Fitting a minibinder to a head decoration protein

A tyrosine near the amino terminus marked the binding site on the target, a head decoration protein from Rhizobiaceae. It lay in a strand that paired with two strands of a 93-residue minibinder. Every structure and binding effect described here was computed, not measured.

Target sequence: MVYTAPKLAGNFVLVEVHEILSRDEYTLKQDAAEYKVGTLVISEYATGAKTGKYVRATQTLVDAEAGADFAVVFDNVDASAADTKAAVFHQLGVVKGANLVLDASITVAETKALLAKQTIKVL

Starting binder sequence: GEYLTLYLFPDSNGRIDKALLDYGSDDHLLFELDSSSSNKATTYYVDEDGDKEYLLDNNSYEYDEDEDTFTIKFYSSYSSTPYNTTTFKKTSN

That tyrosine, target Tyr3, belonged to a stretch running from Met1 to Lys7. The site also included target Val13 to His18, Lys96 and Lys121. Each mutant was built on the best design so far, called the baseline, and compared with it.

According to the structural model, Thr5Gln decreased binding. The threonine, in the binder's first strand, grazed target Val2, Tyr3 and Thr4, and glutamine grazed only Tyr3 and Thr4. Such faint contacts did not explain the loss.

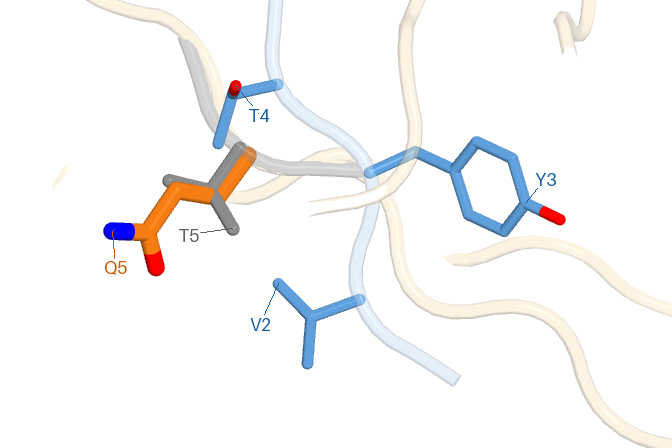
Thr5Gln with target Val2, Tyr3 and Thr4, the old side chain in gray, the new in orange and target residues in blue. In every panel, a dashed line is a polar contact in that particular model; the text follows the consensus of the predictions, so the two can differ.

The binder carrying Leu29Phe fell far below the baseline in predicted binding. Both side chains rested against target Leu14 from the third strand. Contacts shifted elsewhere, suggesting that the larger ring could not fit without disturbing the interface.

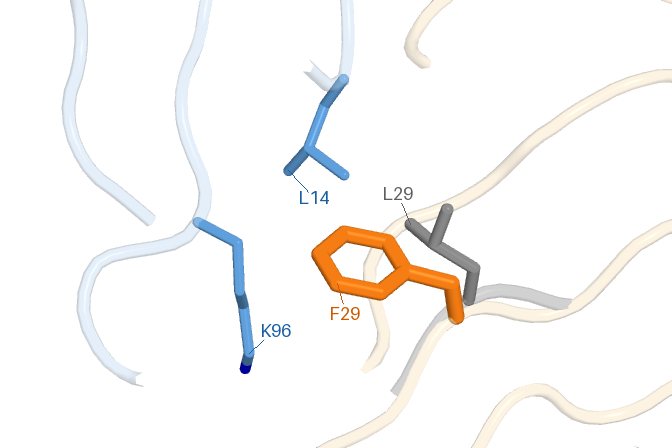
Leu29Phe with target Leu14 and Lys96.

Tyr23Ala, assessed against the target, gave a loss in computed affinity. This loop tyrosine had lain against target Leu14, Lys96 and Asn99, whereas alanine kept no lasting contact. A methyl group was probably too small to cover that surface.

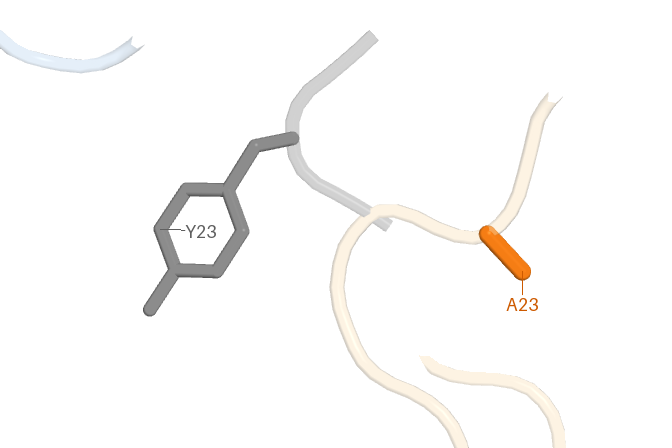
Tyr23Ala, with the old binder laid onto the new pose and no target residue near enough to draw.

When the binder was modified by Tyr83Glu, its predicted affinity fell sharply. The tyrosine, in the eighth strand, had covered target Val13 through Glu16 and hydrogen-bonded to the backbone of target Leu14. The mutant could not be placed reliably. A carboxylate was presumably a poor substitute for a ring beside hydrophobic residues and another acid.

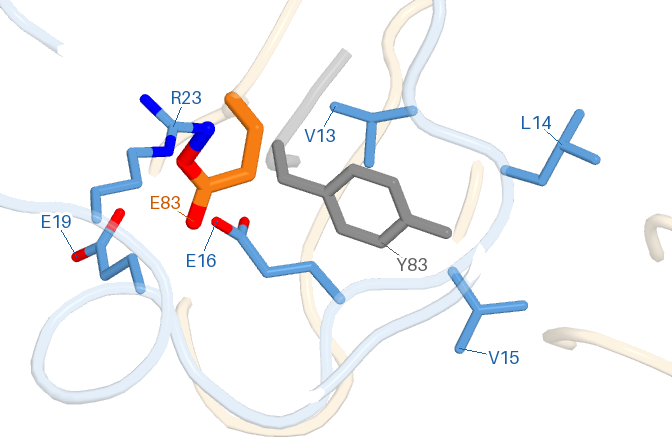
Tyr83Glu with target Val13 through Glu16, Glu19 and Arg23.

The computed verdict on Ser76Gly was improved binding, and this mutant replaced the starting design as the baseline. Either residue only brushed target Glu16 and Val17, but the neighboring binder Ser77 gained backbone hydrogen bonds to both and settled against Val17. Glycine permits backbone angles that other residues resist, which may have helped the loop align with the target.

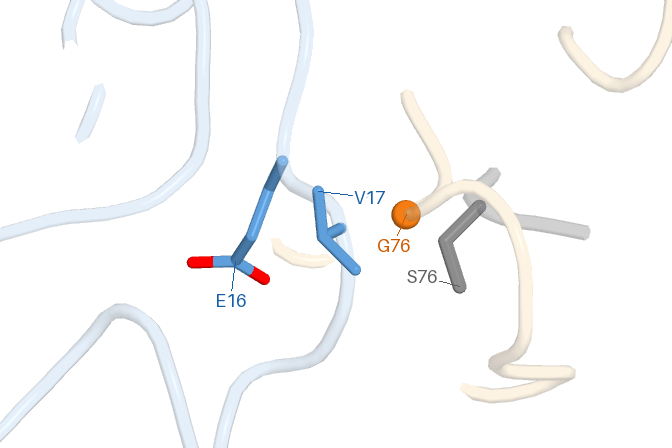
Ser76Gly with target Glu16 and Val17.

The mutant combining Glu53Arg and Phe70Met was predicted to bind worse and was dropped. In the fifth strand, arginine gave up the glutamate's salt bridge to target Lys121. In the seventh, methionine lost a glancing contact with target Tyr3. Reversing a charge near a lysine was a plausible cause, but neither mutation was tested alone.

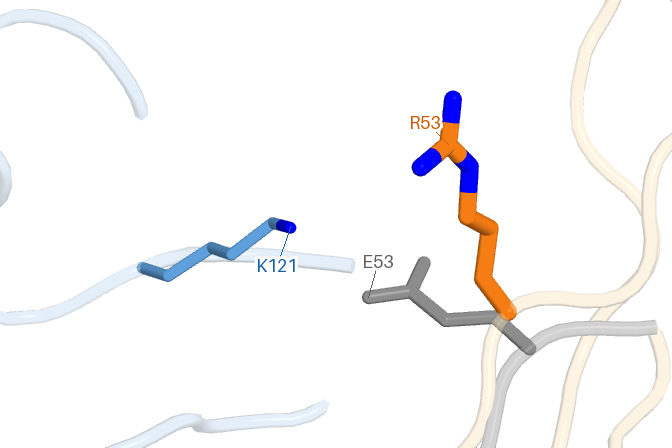
Glu53Arg with target Lys121.

In the structural model, Asp68Phe left binding essentially unaffected. The aspartate, in the seventh strand, had touched and hydrogen-bonded to target Tyr3, which phenylalanine hardly reached. Binder Phe70 now leaned on that tyrosine, perhaps making up the difference. The baseline kept its aspartate.

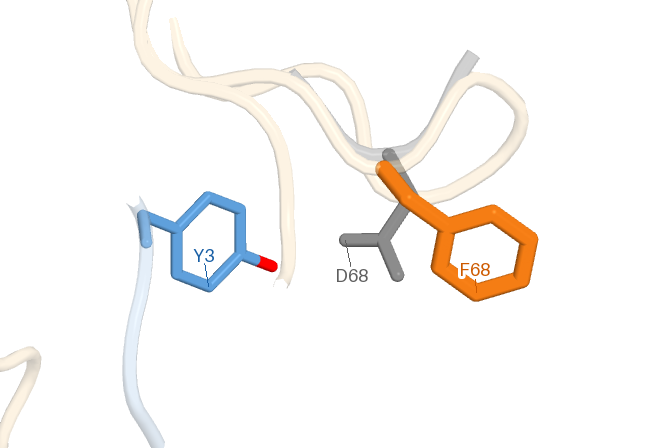
Asp68Phe with target Tyr3.

The binder carrying Lys90Arg outperformed the baseline in predicted binding and took its place. From the eighth strand, lysine had contacted target Tyr3, while arginine reached target Met1 as well. Binder Ser92 also gained a backbone hydrogen bond with target Val2, and binder Thr5 closed against target Thr4. The broad guanidinium group may have steadied this end of the strand pairing.

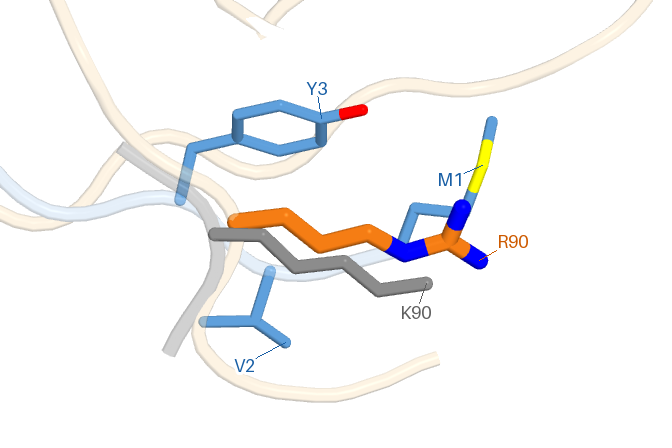
Lys90Arg with target Met1, Val2 and Tyr3.

Leu4Ala brought a loss in computed affinity. This first-strand position kept its backbone hydrogen bond with target Ala5 but no longer pressed against target Lys7. Lysine has a long hydrocarbon stem, which leucine probably covered better than alanine could.

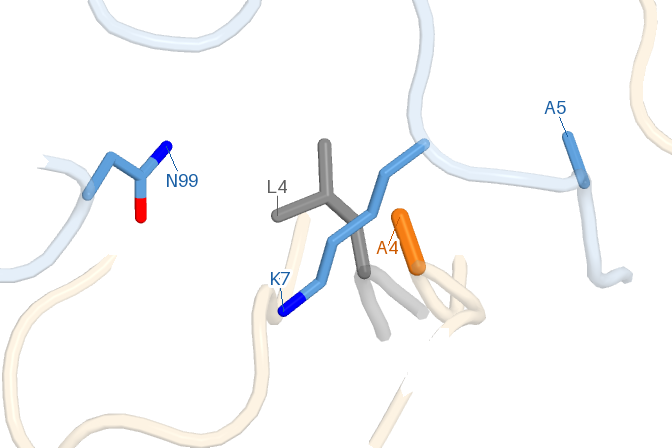
Leu4Ala with target Ala5, Lys7 and Asn99.

With Glu2Tyr and Lys89Tyr introduced together, predicted affinity fell. Binder position 2, in the opening loop, retained its backbone bond with target Lys7, as did position 89, in the eighth strand, with target Thr4. Neither ring added a contact, and binder Thr5 slipped off target Thr4. The loss could not be assigned to either mutation.

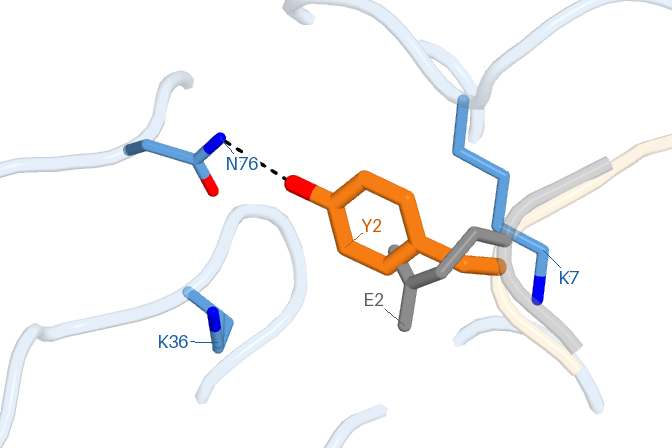
Glu2Tyr with target Lys7, Lys36 and Asn76.

The modelled verdict on Asp27Ile was greatly reduced binding. This loop aspartate had formed a salt bridge with target Lys96, and with isoleucine the bound arrangement became uncertain. A hydrocarbon side chain cannot balance a lysine's charge, so the missing partner was a likely cause.

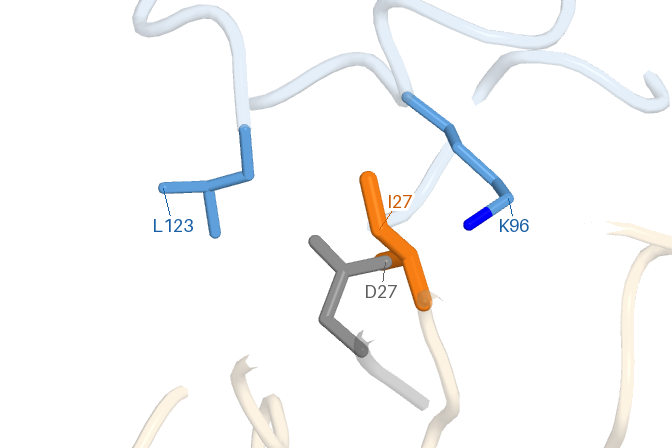
Asp27Ile with target Lys96 and Leu123.

The Tyr83Asp mutant was predicted to bind far worse and was discarded. In this baseline, the tyrosine hydrogen-bonded to the target backbone at Val13 and Leu14 and lay against Val13 and Glu16. Aspartate lost those contacts and, although its backbone bonded to target Arg23, put a negative charge near target Glu16 and Glu19. Lost packing and repulsion could account for the results with both acids at this position.

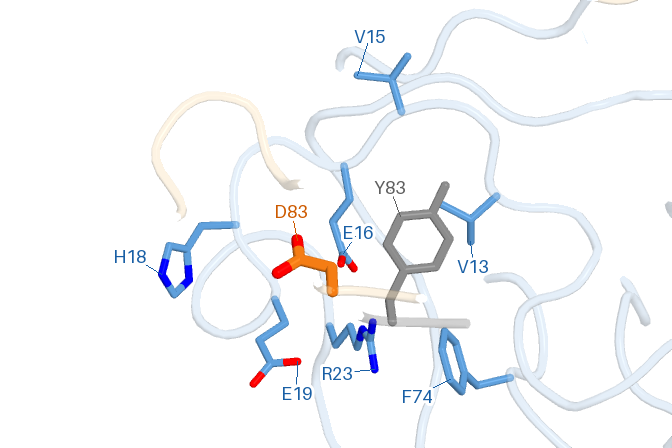
Tyr83Asp with target residues including Val13, Glu16, Glu19 and Arg23.

According to the model, Ser60Thr together with Ser77Ile increased binding, and both entered the baseline. Binder position 60, in the sixth strand, had no persistent target contact before or after. In the loop, Ile77 preserved the backbone bonds with target Glu16 and Val17 and extended its packing from target Val17 to Val15. A branched hydrocarbon suits those valines, though the two mutations were never separated. The gain came despite loss of the salt bridge between binder Glu53 and target Lys121.

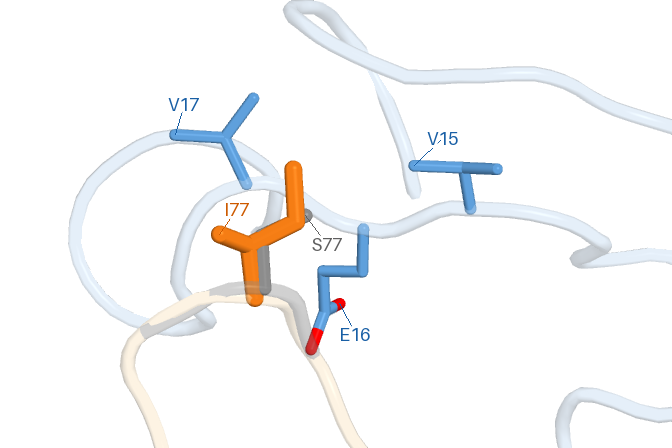
Ser77Ile with target Val15, Glu16 and Val17.

The binder carrying Phe88Tyr roughly matched the baseline in predicted binding and was not retained. Either ring stretched from the eighth strand across target Tyr3, Thr4 and Ala5, so the added hydroxyl apparently contributed little.

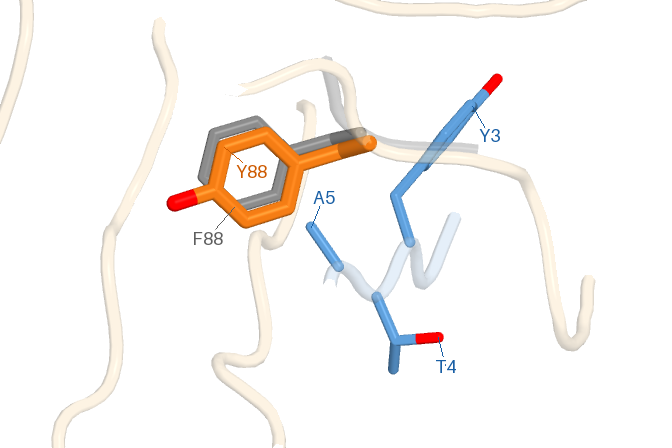
Phe88Tyr with target Tyr3, Thr4 and Ala5.

Leu4Ala, tried on the newer baseline, again gave a loss in computed affinity. The backbone bond with target Ala5 survived, and the side-chain contact with target Lys7 disappeared. On both occasions binder Tyr23 picked up contacts with that lysine, seemingly without compensating for the leucine.

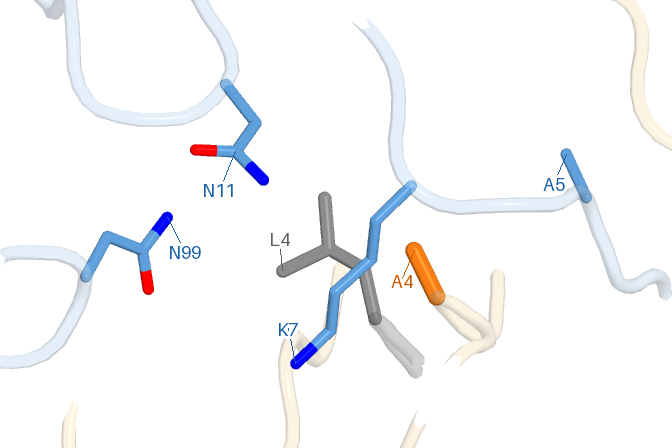
Leu4Ala with target Ala5, Lys7, Asn11 and Asn99.

When the binder's first strand was modified by Tyr3Phe, predicted affinity held about steady, and the baseline stood. Phenylalanine lay against target Ala5 and Pro6 just as tyrosine had, implying that the ring sufficed for this small nonpolar surface.

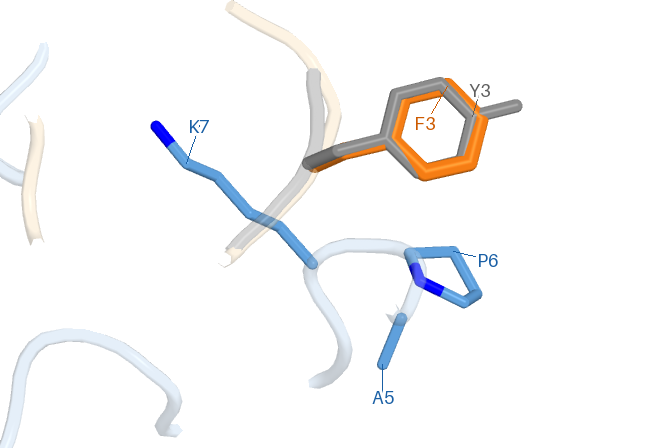
Binder Tyr3Phe with target Ala5, Pro6 and Lys7.

The best design carried Ser60Thr, Ser76Gly, Ser77Ile and Lys90Arg. It was predicted to bind far better than the starting binder, and its interface was modelled with confidence.

Final binder sequence: GEYLTLYLFPDSNGRIDKALLDYGSDDHLLFELDSSSSNKATTYYVDEDGDKEYLLDNNTYEYDEDEDTFTIKFYGIYSSTPYNTTTFKRTSN

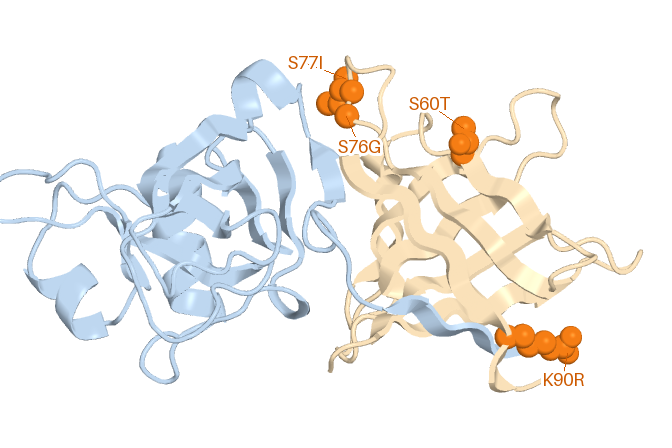
The whole final complex, with the target in pale blue, the binder in pale orange and the side chains that differ from the start as orange spheres.

The predictions favored a binder that paired its first and eighth strands with the target's amino-terminal strand and covered it with substantial side chains. Leucine at binder position 4 suited target Lys7, and arginine at 90 suited target Met1 and Tyr3. Either phenylalanine or tyrosine served at binder positions 3 and 88, while threonine was preferred to glutamine at 5.

Along target Val13 to Val17, the predictions favored binder tyrosines at 23 and 83, leucine at 29, and a loop with glycine at 76 and probably a branched hydrophobic residue at 77. They also favored aspartate at binder position 27, opposite target Lys96. The binder changes to avoid were trimming position 4 or 23 to alanine and, above all, enlarging 29 to phenylalanine, making 27 hydrophobic, or placing an acid at 83 beside the target's glutamates.